Client: Which surface does this 93-residue minibinder cover on inorganic pyrophosphatase from Leifsonia xyli subsp. xyli?

Target: MTAYDVVIEIPKGSRNKYEVDHETGRVYLDRVLFTAFVYPADYGFFENTLGDDGDPLDVLVLLEYPVFPGVGIKVRPVGVLKMSDEAGGDAKIIAVQHKDPRWQHIQDVNDIPEYTRKEIEHFFARYKDLEPGKFVTIEGWGDAAEAEKIVQAGFANLEAQGH

Starting binder: SEEERRLKEMMQLLKEIRKLLKEIRELGPHLGEESRRQYRELMEEYRRIRKMRRNYEAPYEEIRRRFQKLIKKLRKLHKKFRKEYLEVLKAQQ

This is the structural model for those sequences.
Amino acid sequence: MTAYDVVIEIPKGSRNKYEVDHETGRVYLDRVLFTAFVYPADYGFFENTLGDDGDPLDVLVLLEYPVFPGVGIKVRPVGVLKMSDEAGGDAKIIAVQHKDPRWQHIQDVNDIPEYTRKEIEHFFARYKDLEPGKFVTIEGWGDAAEAEKIVQAGFANLEAQGH
Amino acid sequence: SEEERRLKEMMQLLKEIRKLLKEIRELGPHLGEESRRQYRELMEEYRRIRKMRRNYEAPYEEIRRRFQKLIKKLRKLHKKFRKEYLEVLKAQQ
């Protein structure tokens, strides 16, 4: 099982949308969510990947306790939530810590608790509702194999772009 | 409504930009480093305009103008990459 390095930007429970500057590593407050929502899991990105929007691929890491913005974690993908917004298609990889035996029971998307999936789905479907001209349409869940392919494509996309 | 018109226009602009970026990126592995550098510069411009829009840093008309200008640059680069790719194919024949 391949381990990937991710960086957490936004801890679970945060209404603040933090961003890590990819060049300097400094953490900035990007904005505060318009809705009274909080991030349902630790949210960040896969290092050394490129998505279709020019940013690294997004990840939600299922942790019992949230970490600070800027913390690196070694993870393995277990699923993907697919969606689209006004700018086109998007994907959120769901992952767990790579070798923590307490997460061994989560190997694939259906091992993620039903209400955890529902909460994640609801958050992304609705969190932009108060922002003019923005929307999200949930397109469904993919399994761990699909998530892995998306992550590998992210590495390939960065390689194709060059350094 | 005016809001609906603006949303439809923005969606069309973003759809075109993402299409062009994808097509140019797919040609990149067949081309030299200078061509890939030009692609990276336009991708970074796209990211900056997206961030301006996301964070309400400029009015709608300025964002629209910036995306329209970017589309013109991307169309030029796409045409250039297609010509360069055809030359690579001819050299392999």

Consultant: It lays two helices across a patch made mostly of loops, rich in acidic residues and glycines. Every structure and binding outcome here is computed, not measured. I label the target's residues as such; all others are the binder's.

Client: Is the first step, L14->F + R54->E, likely to harm binding?

Consultant: No, it is likely beneficial, and becomes the current lead. On the first helix, F14 rests against target E86 and A87, as leucine does. On the second, E54 keeps a backbone hydrogen bond to target K134. It gives up salt bridges to target E19 and D30 but removes a positive charge near target K17. That relief or the larger ring may help; the pairing leaves it open.

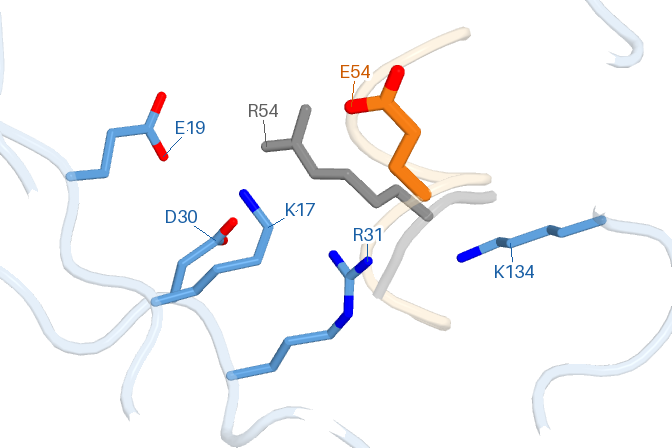
R54->E near target K17, E19, D30 and K134, with the old side chain gray, the new orange and target residues blue. Only one of the repeated predictions is pictured each time, with dashes for its possible hydrogen bonds; a bond that most other predictions lack is treated as absent in the text.

Client: Is the M11->F + Y56->W variant going to bind worse than that lead?

Consultant: Yes, far worse in the prediction. M11 lies against target E86 and F135, whereas phenylalanine only grazes target D85 and E86. In the binder's loop, W56 touches more surface but trades hydrogen bonds to target E131 and K134 for one to the backbone of target P132. Either ring may fit poorly.

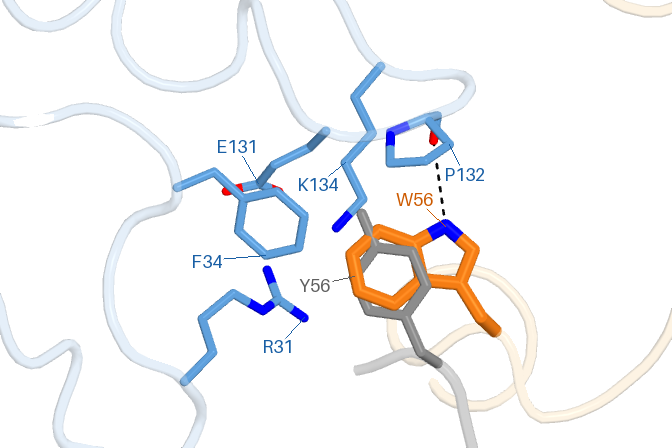
Y56->W beside target R31, F34, E131, P132 and K134.

Client: Will the target be bound less tightly after R50->K + N55->R?

Consultant: No, about equally tightly, as modelled, so the lead stands. On the second helix, K50 retains arginine's salt bridges to target D53 and D55. R55 exchanges hydrogen bonds to target D30 and R31 for salt bridges to target E19 and D30, with no evident net gain.

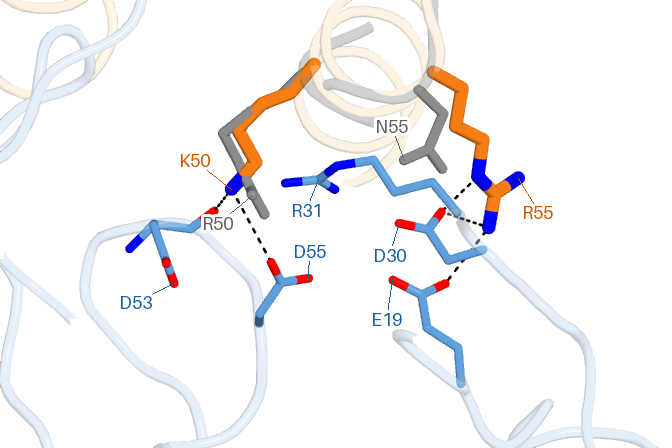
R50->K + N55->R with target E19, D30, R31, D53 and D55.

Client: Would you class binding after M43->A + R47->Y as increased, decreased or unchanged?

Consultant: Decreased, by prediction. Midway along the second helix, alanine loses methionine's contact with target G54. Tyrosine hydrogen-bonds to target E19 but cannot replace arginine's salt bridge to target D55. Either loss could loosen the hold on this acidic loop.

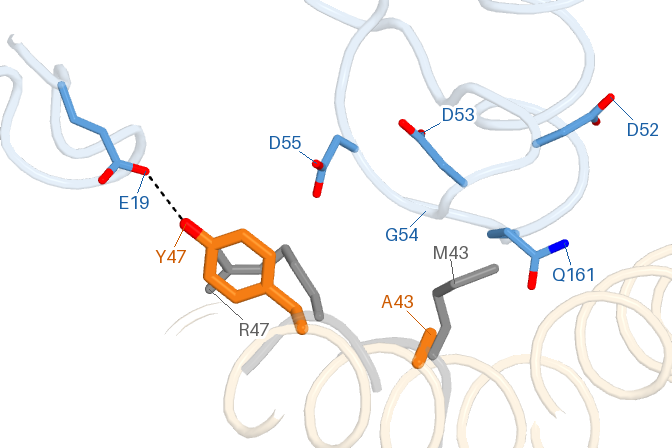
M43->A + R47->Y near target E19, G54 and D55.

Client: Does R53->Y leave affinity intact?

Consultant: Yes, predicted affinity is essentially intact. Near the second helix's end, arginine's salt bridge to target E86 and hydrogen bond to the backbone of target G133 give way to tyrosine lying against target E86 and K134. Packing may compensate for the polar contacts.

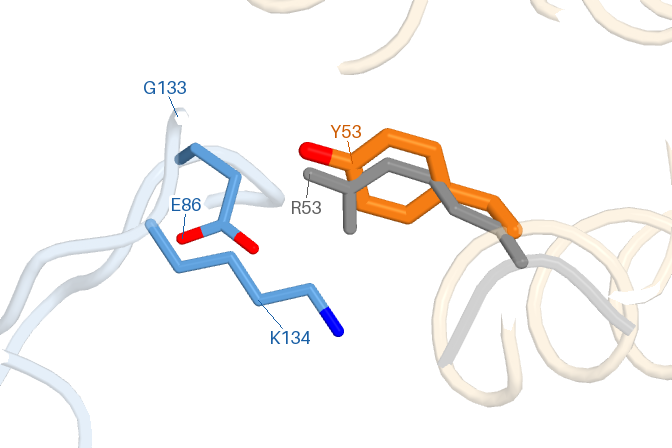
R53->Y beside target E86, G133 and K134.

Client: Is R40->E likely to be harmful?

Consultant: No, likely neutral. This second-helix position loses a hydrogen bond to the backbone of target Q161 and contact with target H163, yet still touches target Q161. Tolerating a charge reversal suggests that its charge matters little.

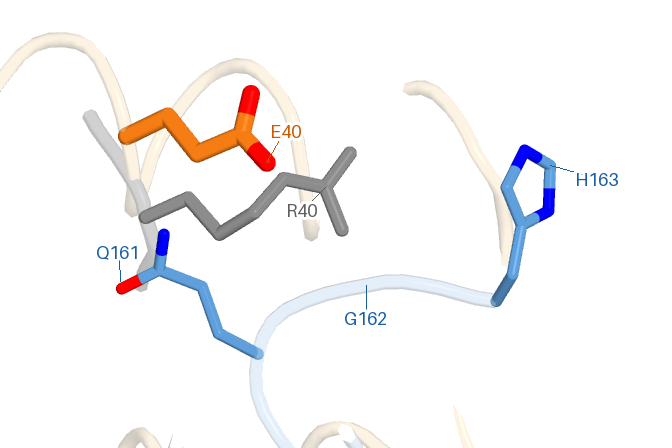
R40->E beside target Q161, G162 and H163.

Client: Is the R37->K + R50->K variant going to bind worse?

Consultant: No, the prediction is about equal. Position 37, on the second helix, has no lasting target contact with either side chain. K50 preserves the salt bridges to target D53 and D55, so lysine seems an adequate substitute.

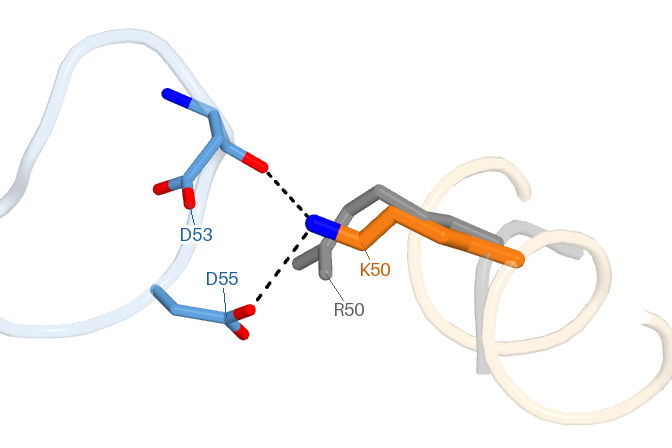
R50->K with target D53 and D55.

Client: Will the target be held less tightly after Y39->G + R50->K?

Consultant: No, more tightly, as computed, and both join the current lead. On the second helix, Y39 leans on target Q161, which glycine hardly reaches, while K50 keeps its salt bridges. R25 now meets target A160 and Q161. Removing the ring may let the helices settle differently, though Y39->G is never tried alone.

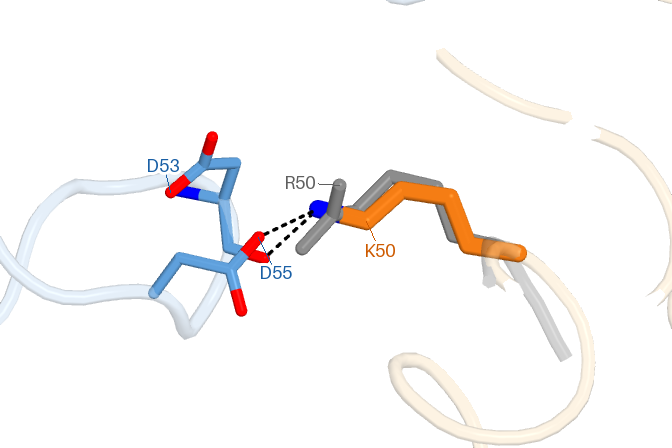
R50->K beside target D53 and D55.

Client: How would you classify the effect of K51->N on binding?

Consultant: Roughly unchanged from the new lead, in the prediction. Lysine's salt bridges from the second helix to target E19 and D30 disappear, and asparagine finds no stable partner. Such bridges may add little because water competes for the charges.

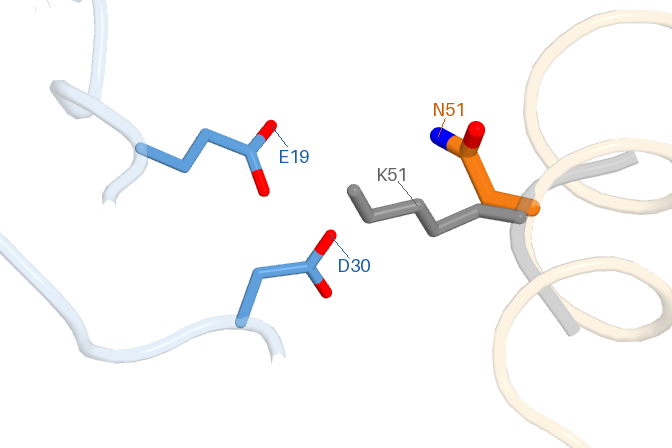
K51->N near target E19 and D30.

Client: Does affinity survive R53->Y + E54->K?

Consultant: Yes, it is expected to stay about level. Y53 again trades polar contacts for packing. K54 keeps the backbone bond to target K134 and gains salt bridges to target D85 and E86, but sits near the like charge of target K128. These effects may cancel.

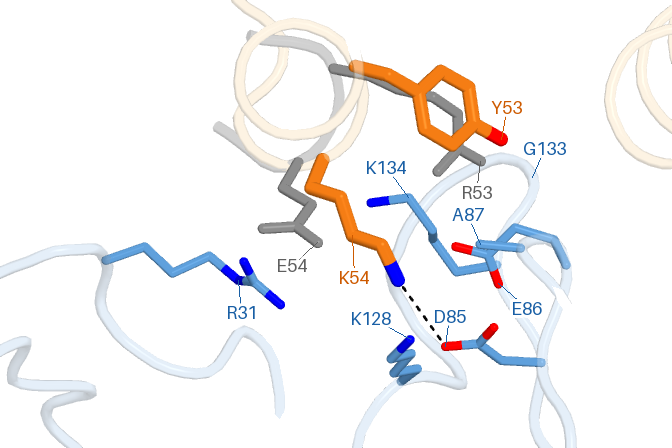
R53->Y + E54->K among target D85, E86, K128 and K134.

Client: Is R18->W + Y46->R likely to hurt binding?

Consultant: Yes, likely very harmful. From the first helix, R18 hydrogen-bonds to the backbone of target A87 and G89 and touches target D52, D53 and G88; tryptophan merely brushes target D52. On the second helix, R46 keeps tyrosine's contact with target D53 and adds a bond to its backbone. Losing R18's network is the more plausible cause, although the replacements are not separated.

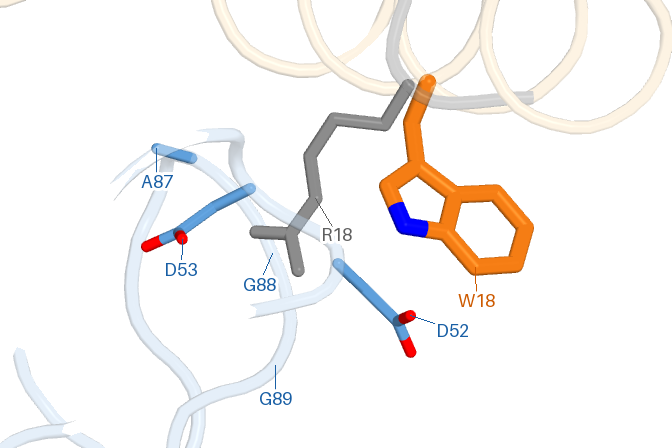
R18->W near target D52, D53, A87, G88 and G89.

Client: Will the R25->W + R36->T variant bind worse?

Consultant: Yes, it is predicted to. On the first helix, W25 gains contact with target L50 but forfeits the salt bridge to target D52. Early in the second, T36 touches target Q161 but lacks arginine's hydrogen bonds to the backbone of target E159 and A160. The new contacts apparently fall short of the old.

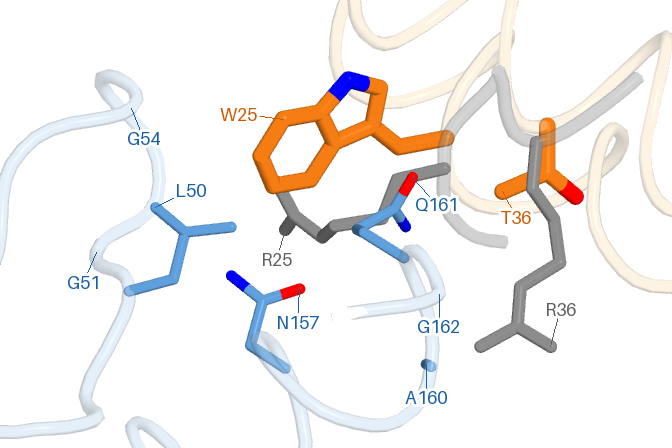
R25->W + R36->T near target L50, N157, A160 and Q161.

Client: Will binding be less tight after R36->W alone?

Consultant: Yes, less tight, as modelled. Tryptophan rests on target G162 and loses those same backbone bonds. Arginine probably suits this spot because the end of a target helix exposes carbonyl oxygens to a long, positive hydrogen-bond donor.

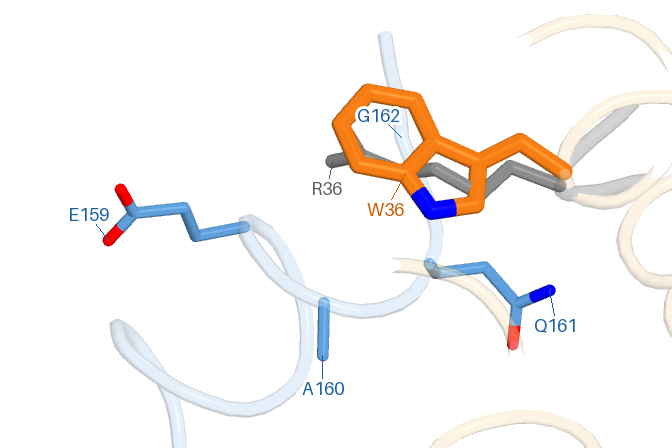
R36->W beside target E159, A160, Q161 and G162.

Client: Is binding increased, decreased or unchanged by M43->L?

Consultant: Increased, by prediction, making this the current lead. Methionine touches only target G54, while leucine also reaches target L50 and Q161. Its branched shape probably fills this small, partly nonpolar patch better. R18 also gains a bond to the backbone of target D52.

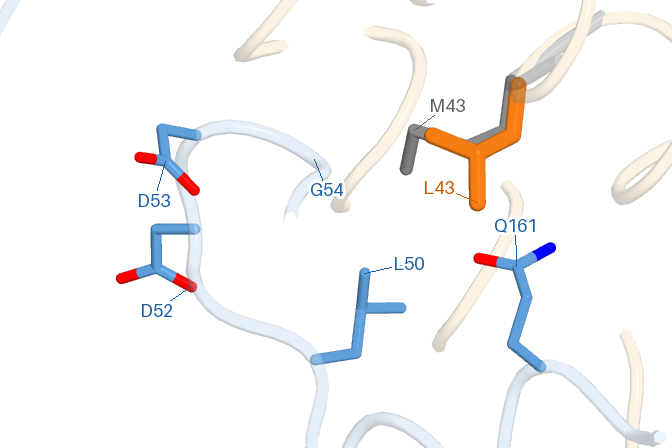
M43->L with target L50, G54 and Q161.

Client: Does Y56->D leave that lead's affinity intact?

Consultant: Yes, computed affinity is about the same. Tyrosine lies against target F34 and P132 and hydrogen-bonds to target E131 and K134. Aspartate instead forms a salt bridge with target K134, close to the like charge of target E131. New bridges from E54 to target R31 and K128 may offset the losses.

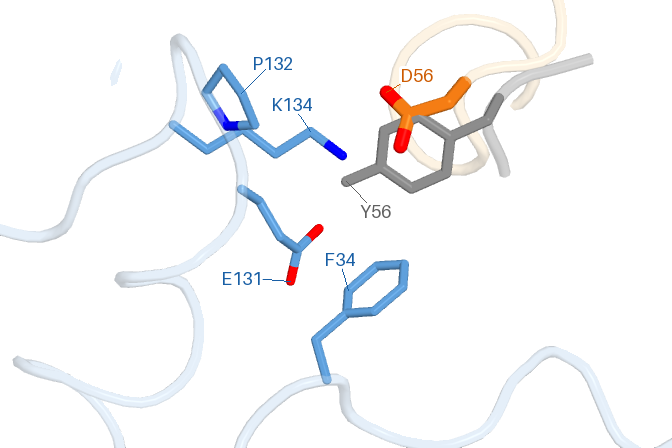
Y56->D beside target F34, E131, P132 and K134.

Client: Is R37->K + Y56->D likely to harm binding?

Consultant: No, likely neutral. Position 37 remains off the interface, and D56 again exchanges ring contacts for a salt bridge to target K134, suggesting that the ring is dispensable.

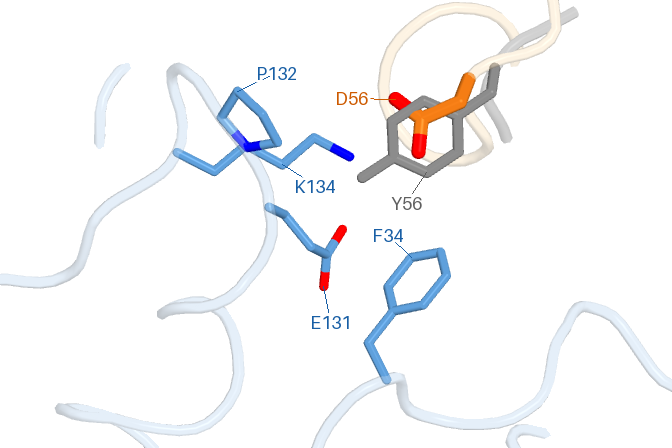
Y56->D near target F34, E131, P132 and K134.

Client: Is the N55->R variant going to bind worse?

Consultant: No, it is expected to bind about equally. A hydrogen bond to target D30 becomes salt bridges to target E19 and D30, while K51 loses its own bridge to target D30. The two positive side chains may compete for one partner.

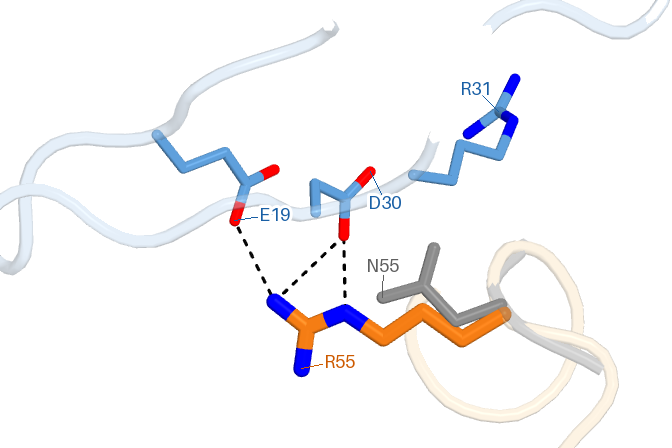
N55->R with target E19, D30 and R31.

Client: Which design ranks highest overall?

Consultant: The one carrying L14->F + Y39->G + M43->L + R50->K + R54->E. It is predicted to bind far better than the start, with a confidently modelled interface.

Final binder: SEEERRLKEMMQLFKEIRKLLKEIRELGPHLGEESRRQGRELLEEYRRIKKMRENYEAPYEEIRRRFQKLIKKLRKLHKKFRKEYLEVLKAQQ

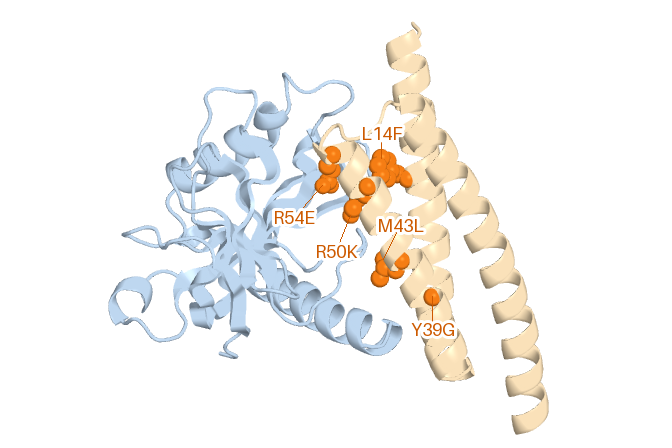
The whole final complex, with the target pale blue, the binder pale orange and side chains that differ from the start as orange spheres.

Client: What does this target want from a binder?

Consultant: The predictions favor long, positive hydrogen-bond donors facing its exposed backbone and acidic loop: R18 at target A87 and G89, R25 at target D52, R36 at target E159, and R47 with lysine or arginine at 50 around target D53 and D55. They favor nonpolar packing too, most clearly leucine at 43 against target L50 and G54, alongside M11 and F14 near target E86. Glycine at 39 and glutamate at 54 belong to favorable pairs, so their own contributions, like that of F14, remain uncertain.

Positions 37, 40, 51, 53 and 55 tolerate the replacements tried, position 56 accepts aspartate, and extra salt bridges do not reliably improve predicted binding. The predictions argue against tryptophan at 36. From paired replacements only, they also discourage alanine at 43, tryptophan at 56, and aromatic rings in place of the flexible side chains at 11, 18, 25 and 47.